# Editing an antibody Fv against a Corynebacterium lamin tail domain-containing protein

The target is a lamin tail domain-containing protein from Corynebacterium.

Target sequence, possibly one domain of the protein: MALAVNVMAAPAIGAPASPIKINEVVTNGDEVSDWVELVNTSGVDVDISGWTAIDDGKKSVAITFPTDTSVPAGGFYRFYTENATPDGSKGFGLGGADSMTIRNTAGEEIDSFKWSKHPRILDDVNTSWSRIPDGAEDQWRECPIVCVRGLGLHVVRESVGVCHG

Starting Fv, with heavy chain (HC) and light chain (LC) each numbered sequentially: VH: QVQLQQSGGGLVQPGGSMKIFCAASGFTFSEFILDWVRQSPEKGLEWVAEIENKRLKYETYYAESVKGRFTITRDDSKSRMSLQMNSLRAEDTGIYYCSGVHNAQSYWGQGTTVTVSS VL: DIQLTQTPLSLPVSLGDQASISCRSSQSDSQIDYSDRLHWYLQKPGQSPKLLIYKVSNRASGVPDRFSGSGSGTDFTLKISSVEAEDLGVYFCSQEDVETTFGGGTKLEIK

Predicted complex (target, then binder):
Amino acid sequence: MALAVNVMAAPAIGAPASPIKINEVVTNGDEVSDWVELVNTSGVDVDISGWTAIDDGKKSVAITFPTDTSVPAGGFYRFYTENATPDGSKGFGLGGADSMTIRNTAGEEIDSFKWSKHPRILDDVNTSWSRIPDGAEDQWRECPIVCVRGLGLHVVRESVGVCHG
Amino acid sequence: QVQLQQSGGGLVQPGGSMKIFCAASGFTFSEFILDWVRQSPEKGLEWVAEIENKRLKYETYYAESVKGRFTITRDDSKSRMSLQMNSLRAEDTGIYYCSGVHNAQSYWGQGTTVTVSS
Amino acid sequence: DIQLTQTPLSLPVSLGDQASISCRSSQSDSQIDYSDRLHWYLQKPGQSPKLLIYKVSNRASGVPDRFSGSGSGTDFTLKISSVEAEDLGVYFCSQEDVETTFGGGTKLEIK
């Protein structure tokens, strides 16, 4: 949260869990792996080294973000969950009824998202579950394939903004 | 022309089992998301189960009222979907429709009646 | 899960009248906004339901332009600009979240 200034002096603002939010989840359709995008809603870089990502699968292996992992101010961080994971772990696939939970190094939940079906549209396109607009608290919607790009070494920033509008 | 043709149904006693079928013609069956929807005077239209298409990995979903008792399956090579209904109850009585959707096209079968009564 | 309430339950009309049918959804427990997955079906007497409008406002193939859908959030409306005899029957709204939910229906009938 970028609200370091309190209008009414310094009553303790309940510490926000984090400005880091799950922003997009691709559960189907990427040729490499299912993947997740995080967004930083603040004006400062956030270090997520040692934070974890996991779903609710019984055999899932939590992903631990490596040292020197940060999410840029107002920016995004994308990671594969099933293959080519950021820590080299085997991770987990994202099923049709599944969840994503991000925890900090203290084990506190930073954000979570639960879904009960793969995202889909009546049309023949792959889709994601996305916060629209980016970082929105309670606005998850399906997002057409135009928001889904292969998650190589270079993540396509435009795909994040397509469903914003 | 696309058609969904249903078969099966009829009278069954409480606790019994029945299997109903939906067969398709005139389109590529594997691309369709397929559902069972039932209708009764008391509850109106009620979704029962769904089986996703090939793209969505054939995932299945069930209404809470039938979970554990009903099984939806499909055989794309035979262009056929079925619903196995076990441990039937009086509240399962109704007209059962199969429904398919693909590319904003929606089709419904003619309906088949399942009556669960002593 | 979402509950859908349709009003009115019965809508008597004369041919050529405009008709308006309302569908109101309950709030969902889900973080996902399913409002754009609101669909309308028509069931004519003795027939199975047929898709009329999908995703709030899109007419299904072959549906005449006298049918229109609108709405957002929890409030949705189906309008028929000039009712014809073939439009008579029961209209259902539906919405998808974890399950597909149907409204209770609105019977469009001759006065």

Every structure and binding effect described here is computed, not measured.

## 1. LC I32F

LC I32, in CDR-L1, sits against an aromatic cluster of target F113, W115, W129 and W140. With phenylalanine tried here, modelled binding rises, and the edit is kept.

LC F32 touches the same cluster, and LC H39 gains contact with target L122. A larger, flat ring probably fits these aromatic side chains better than branched isoleucine does.

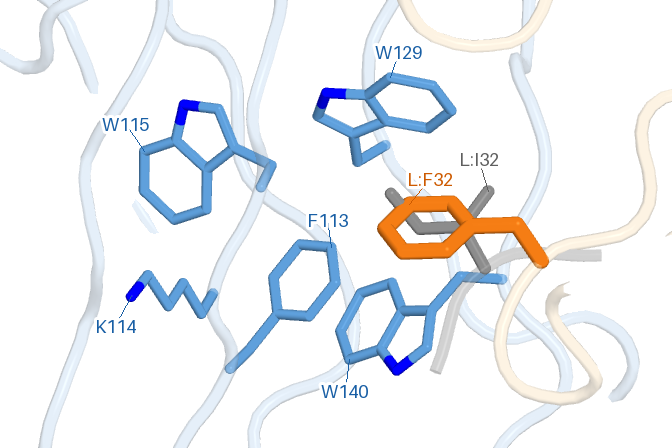
LC I32F, with the old side chain in gray, the new one in orange, and target F113, W115, W129 and W140 in blue. In every panel, a dashed line is a polar contact in that particular model; a bond that most other predictions lack is treated as absent in the text.

## 2. LC R37I

LC R37, also in CDR-L1, hydrogen-bonds to the backbone of target R120 and forms a salt bridge with target E142. This candidate's predicted affinity sinks far below that of the best design so far.

No reliable bound structure emerges. Isoleucine can supply neither polar interaction, which likely explains the loss.

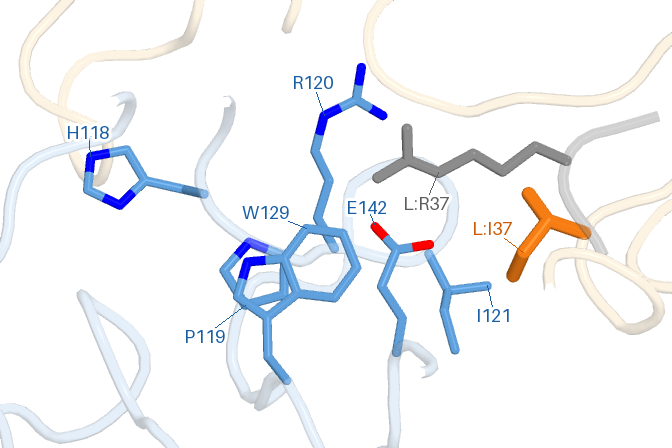
LC R37I with target R120, I121, W129 and E142.

## 3. HC L56S + HC V101I + LC F32N

HC L56 in CDR-H2 touches target N28, H118 and V125, HC V101 in CDR-H3 touches target L122 and D123, and LC F32 occupies the aromatic cluster. If these edits are introduced together, the prediction is severely impaired binding.

The Fv cannot be placed on the target with confidence. Putting a small polar asparagine among aromatic rings is a plausible cause, but its effect cannot be separated from the HC edits.

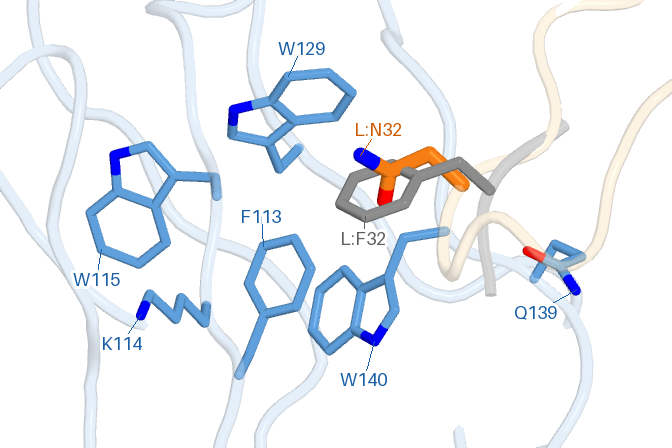
LC F32N with target F113, W115, W129 and W140.

## 4. HC A104L

HC A104, in CDR-H3, hydrogen-bonds through its backbone to target D123. The computed change in binding for leucine is an increase, so this edit joins LC I32F in the best design so far.

HC L104 keeps the backbone bond and also rests against target L122. The longer side chain probably covers hydrophobic surface that alanine cannot reach.

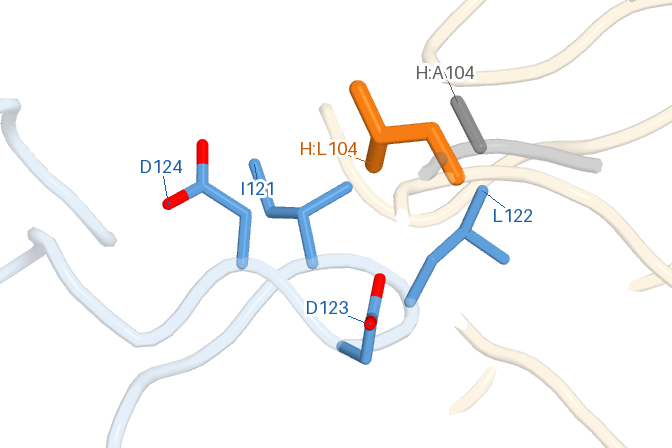
HC A104L with target I121, L122, D123 and D124.

## 5. LC Y34R

LC Y34, in CDR-L1, lies against target W129. In the model, the arginine variant associates less readily than the best design so far and is set aside.

LC R34 still touches target W129 and adds a salt bridge to target E142. However, LC R37 trades its bond to the target R120 backbone for one to the E142 backbone, LC F32 loses target W115, and LC E96 loses its salt bridge to target K117. Two arginines drawn to one glutamate may distort the loop's fit.

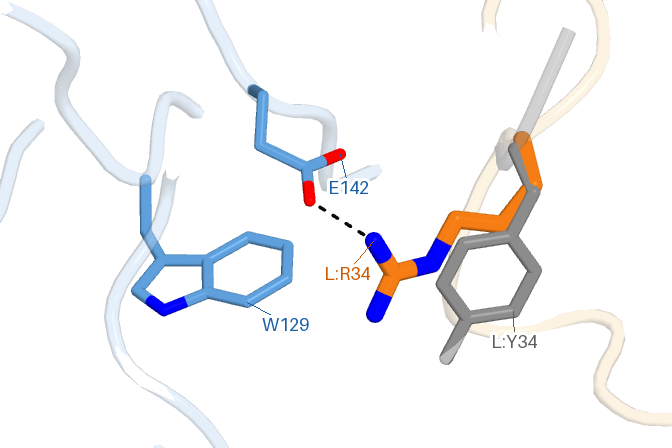
LC Y34R with target W129 and E142.

## 6. HC H102R + LC D36E + LC R37Y

HC H102 in CDR-H3 only grazes target D123, LC D36 in CDR-L1 pairs with target R141, and LC R37 links target E142 to the R120 backbone. The mutant's predicted binding is greatly diminished.

HC R102 remains marginal, and LC E36 keeps the salt bridge. LC Y37 lies against target I121, W129 and E142 without arginine's polar bonds, and contacts with target N28 and K117 are lost elsewhere. The missing bonds at LC 37 echo candidate 2, though any of the edits may contribute.

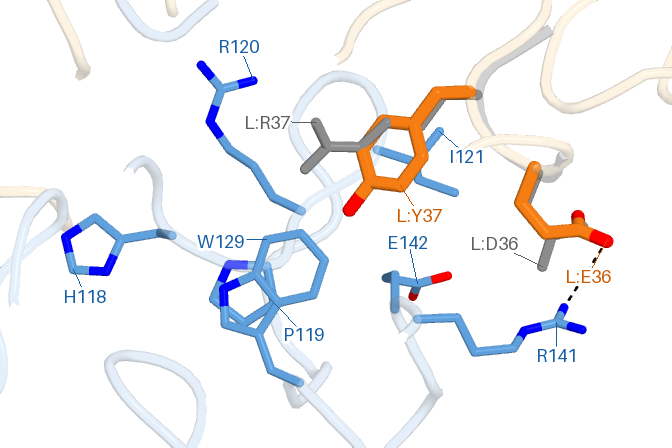
LC R37Y + LC D36E with target R120, I121, W129, R141 and E142.

## 7. HC I33L + HC L104G + LC F32N

HC I33 in CDR-H1 contacts target R120 and D123, HC L104 covers target L122, and LC F32 meets the aromatic cluster. With these edits tried together, binding drops steeply, per the model.

There is no dependable complex to inspect. Removing hydrophobic side chains at two separate patches is a likely cause. LC F32N again comes with other edits, so its own cost is unknown.

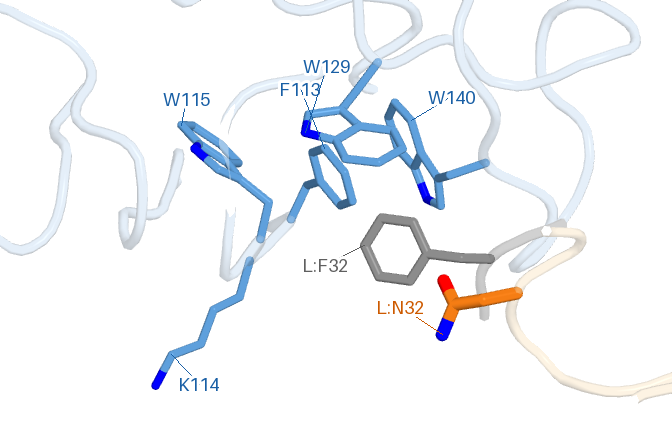
LC F32N, laid onto the earlier design's pose, with target F113, W115, W129 and W140.

## 8. LC R37Q

LC R37 touches target W129 alongside its bonds to target E142 and the R120 backbone. The glutamine variant's affinity is expected to fall far below that of the best design so far.

The prediction settles on no trustworthy arrangement. Glutamine can form hydrogen bonds but is neutral, which suggests that the loop needs a positive charge near target E142.

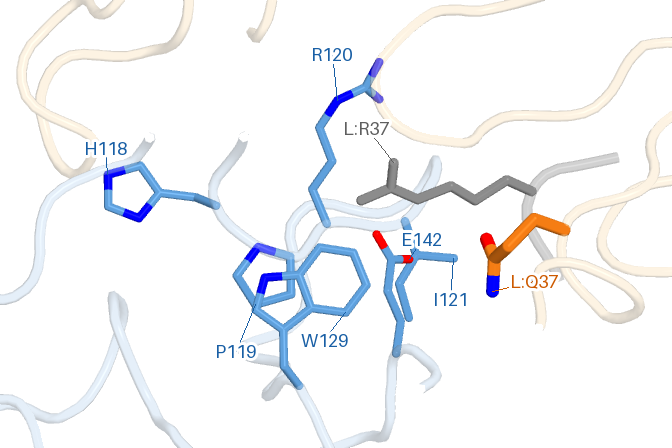
LC R37Q with target R120, I121, W129 and E142.

## 9. HC V101K + LC Y34R + LC R37Q

HC V101 contacts target L122 and D123, LC Y34 contacts target W129, and LC R37 supplies the salt bridge to target E142. If all three are replaced, the predicted verdict is improved binding, and the edits are carried forward.

LC R34 now makes the salt bridge, while LC Q37 hydrogen-bonds to target E142 and the R120 backbone. LC Q31 gains packing against target W140. HC K101 touches target L122, although its charge lies near that of target R120.

Each LC edit is unfavorable alone, so they probably compensate for each other: one arginine serves target E142 while glutamine preserves the backbone bond. The share due to HC V101K is not isolated.

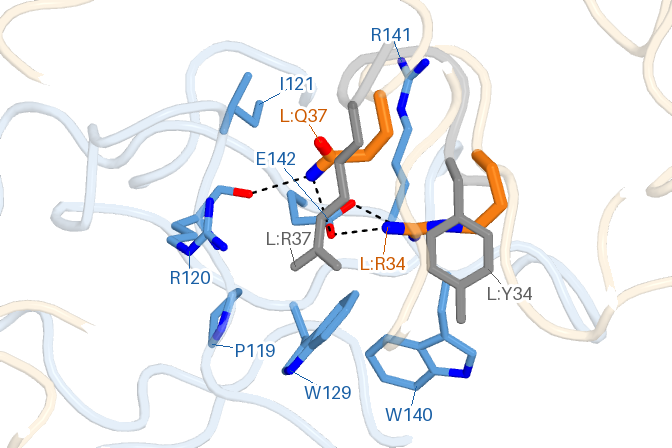
LC R37Q + LC Y34R with target R120, W129, W140 and E142.

## 10. HC I33D

HC I33 rests against target R120 and D123. For aspartate, the computed change in binding is a large decrease.

HC D33 makes no stable target contact, HC E50 and E52 lose their salt bridges to target R120, and HC R55 and L56 pick up target I121. An acid near arginine might look attractive, but it probably crowds an already acidic site and removes the nonpolar support that positions target R120.

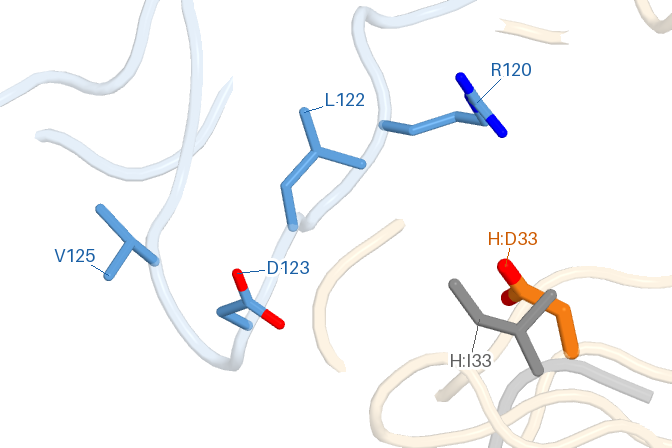
HC I33D with target R120, L122, D123 and V125.

## 11. HC E50Y

HC E50, in CDR-H2, forms salt bridges with target K117 and R120. The tyrosine variant is predicted to associate much less readily than the best design so far.

HC Y50 only brushes those residues. LC V98 loses its backbone bond to target K117, and that lysine now lies near the like charge of LC R34. A bulky neutral ring apparently leaves this basic patch short of a countercharge.

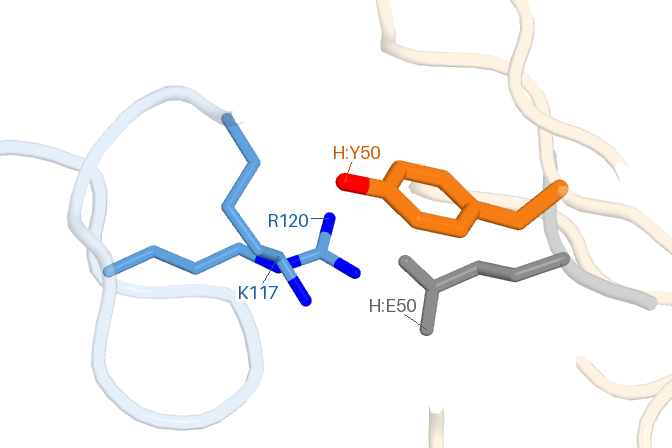
HC E50Y with target K117 and R120.

## 12. HC E31K + HC F32L + HC H102R

HC E31 and F32, in CDR-H1, have no lasting target contact, and HC H102 just reaches target D123. This mutant's modelled binding is diminished.

HC R102 gains a salt bridge to target D123, while LC Q37 loses its bond to the target R120 backbone. That may be a poor trade, or the CDR-H1 edits may alter loop shape indirectly. The contacts do not settle which.

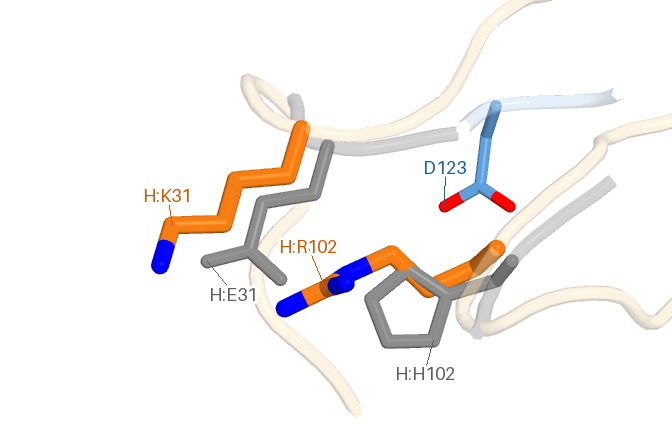
HC H102R + HC E31K with target D123.

## 13. LC D97N

LC D97, in CDR-L3, makes only glancing contact with target K117. With asparagine tried here, predicted binding drops.

LC N97 gains a hydrogen bond from its backbone to target K117, and HC R55 gains one to the target N28 backbone, so the contacts do not explain the result. Weaker long-range attraction to the basic patch is one possibility.

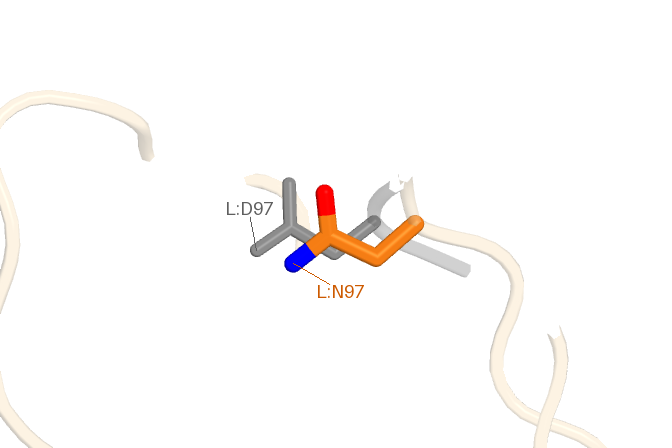
LC D97N, with no target residue near enough to be drawn.

## 14. HC L104G

HC L104 covers target L122 and bonds through its backbone to target D123. The glycine variant's computed affinity falls below that of the best design so far.

The backbone bond survives, but both this position and LC H39 lose target L122. LC Q37 also loses its bond to the target R120 backbone, and LC D33 its packing against target R141. Together with candidate 4, this suggests that leucine's hydrophobic bulk is what helps.

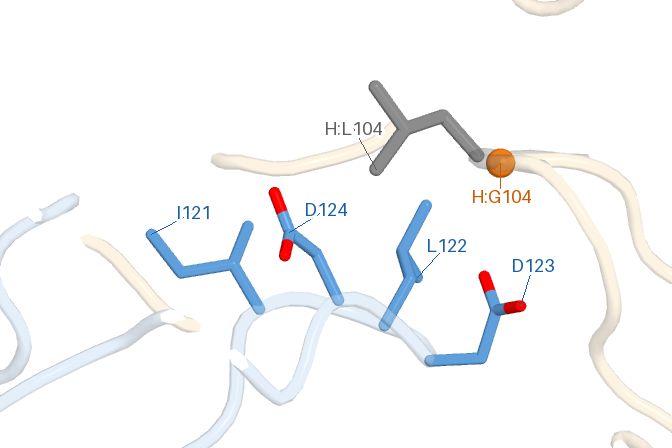
HC L104G with target I121, L122, D123 and D124.

## 15. HC R55H

HC R55, in CDR-H2, bonds through its backbone to target N28, touches target V125 and hydrogen-bonds to target N126. If histidine is introduced, the predicted verdict is essentially no change in binding, and arginine stays.

HC H55 keeps the contacts with target N28 and V125 and exchanges the N126 bond for one to the N28 backbone. Arginine's length and charge seem dispensable here.

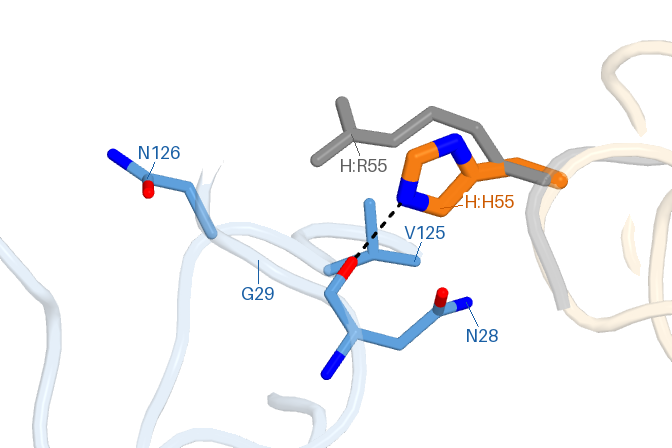
HC R55H with target N28, G29, V125 and N126.

## 16. LC Q37N

LC Q37 hydrogen-bonds to target E142 and the R120 backbone. The mutant's predicted binding is diminished, so glutamine stays.

LC N37 holds only the bond to target E142. LC R34 loses its salt bridge, LC Q31 its packing against target W140, and LC H39 its contact with target L122, although LC L51 and Y54 gain contacts with target L122 and I121, respectively. One methylene shorter, asparagine probably cannot span the gap that glutamine bridges.

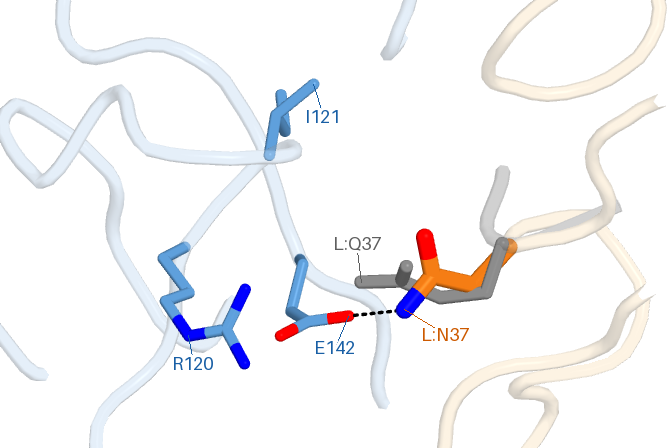
LC Q37N with target R120, I121 and E142.

## The final design

Candidate 9 is the best overall, carrying HC V101K + HC A104L + LC I32F + LC Y34R + LC R37Q. It is predicted to bind far better than the starting Fv, with moderate confidence in the modelled interface.

Final sequence: VH: QVQLQQSGGGLVQPGGSMKIFCAASGFTFSEFILDWVRQSPEKGLEWVAEIENKRLKYETYYAESVKGRFTITRDDSKSRMSLQMNSLRAEDTGIYYCSGKHNLQSYWGQGTTVTVSS VL: DIQLTQTPLSLPVSLGDQASISCRSSQSDSQFDRSDQLHWYLQKPGQSPKLLIYKVSNRASGVPDRFSGSGSGTDFTLKISSVEAEDLGVYFCSQEDVETTFGGGTKLEIK

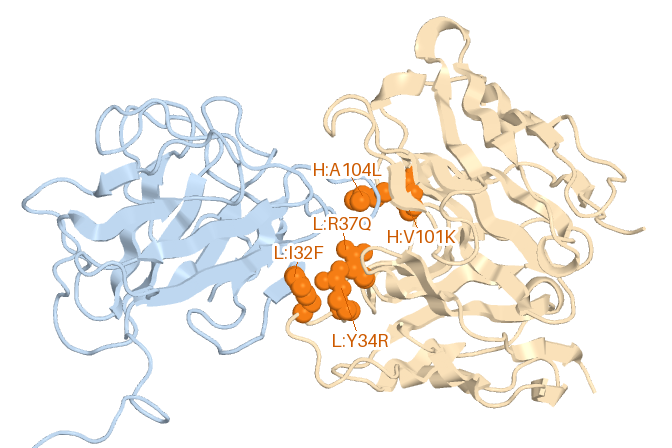
The whole final complex, with the target in pale blue, the binder in pale orange and side chains that differ from the start as orange spheres.

## What this target wants from a binder

The predictions favor hydrophobic side chains at two patches: phenylalanine at LC 32 against target F113, W115, W129 and W140, and leucine at HC 104 against target L122.

Around target K117 and R120, they favor an acid at HC 50 with nonpolar support from HC I33, and aspartate over asparagine at LC 97. HC E52 and LC E96 also pair with target R120, as LC D33 and D36 do with target R141, though none of these is tested alone. HC 55 is more tolerant, accepting histidine or arginine.

Near target E142, they favor a single CDR-L1 arginine, along with a hydrogen-bond donor at LC 37 that can reach the target R120 backbone. LC R37 can fill both roles, while the final design divides them between LC R34 and Q37.

The predictions argue against leaving target E142 without a positive partner, placing arginines at both LC 34 and 37, and making LC 37 short or nonpolar. They also disfavor aspartate at HC 33, tyrosine at HC 50 and stripping either hydrophobic patch of its partner. A new salt bridge or hydrogen bond does not by itself improve predicted binding, so each has to be weighed against what the edit disturbs elsewhere.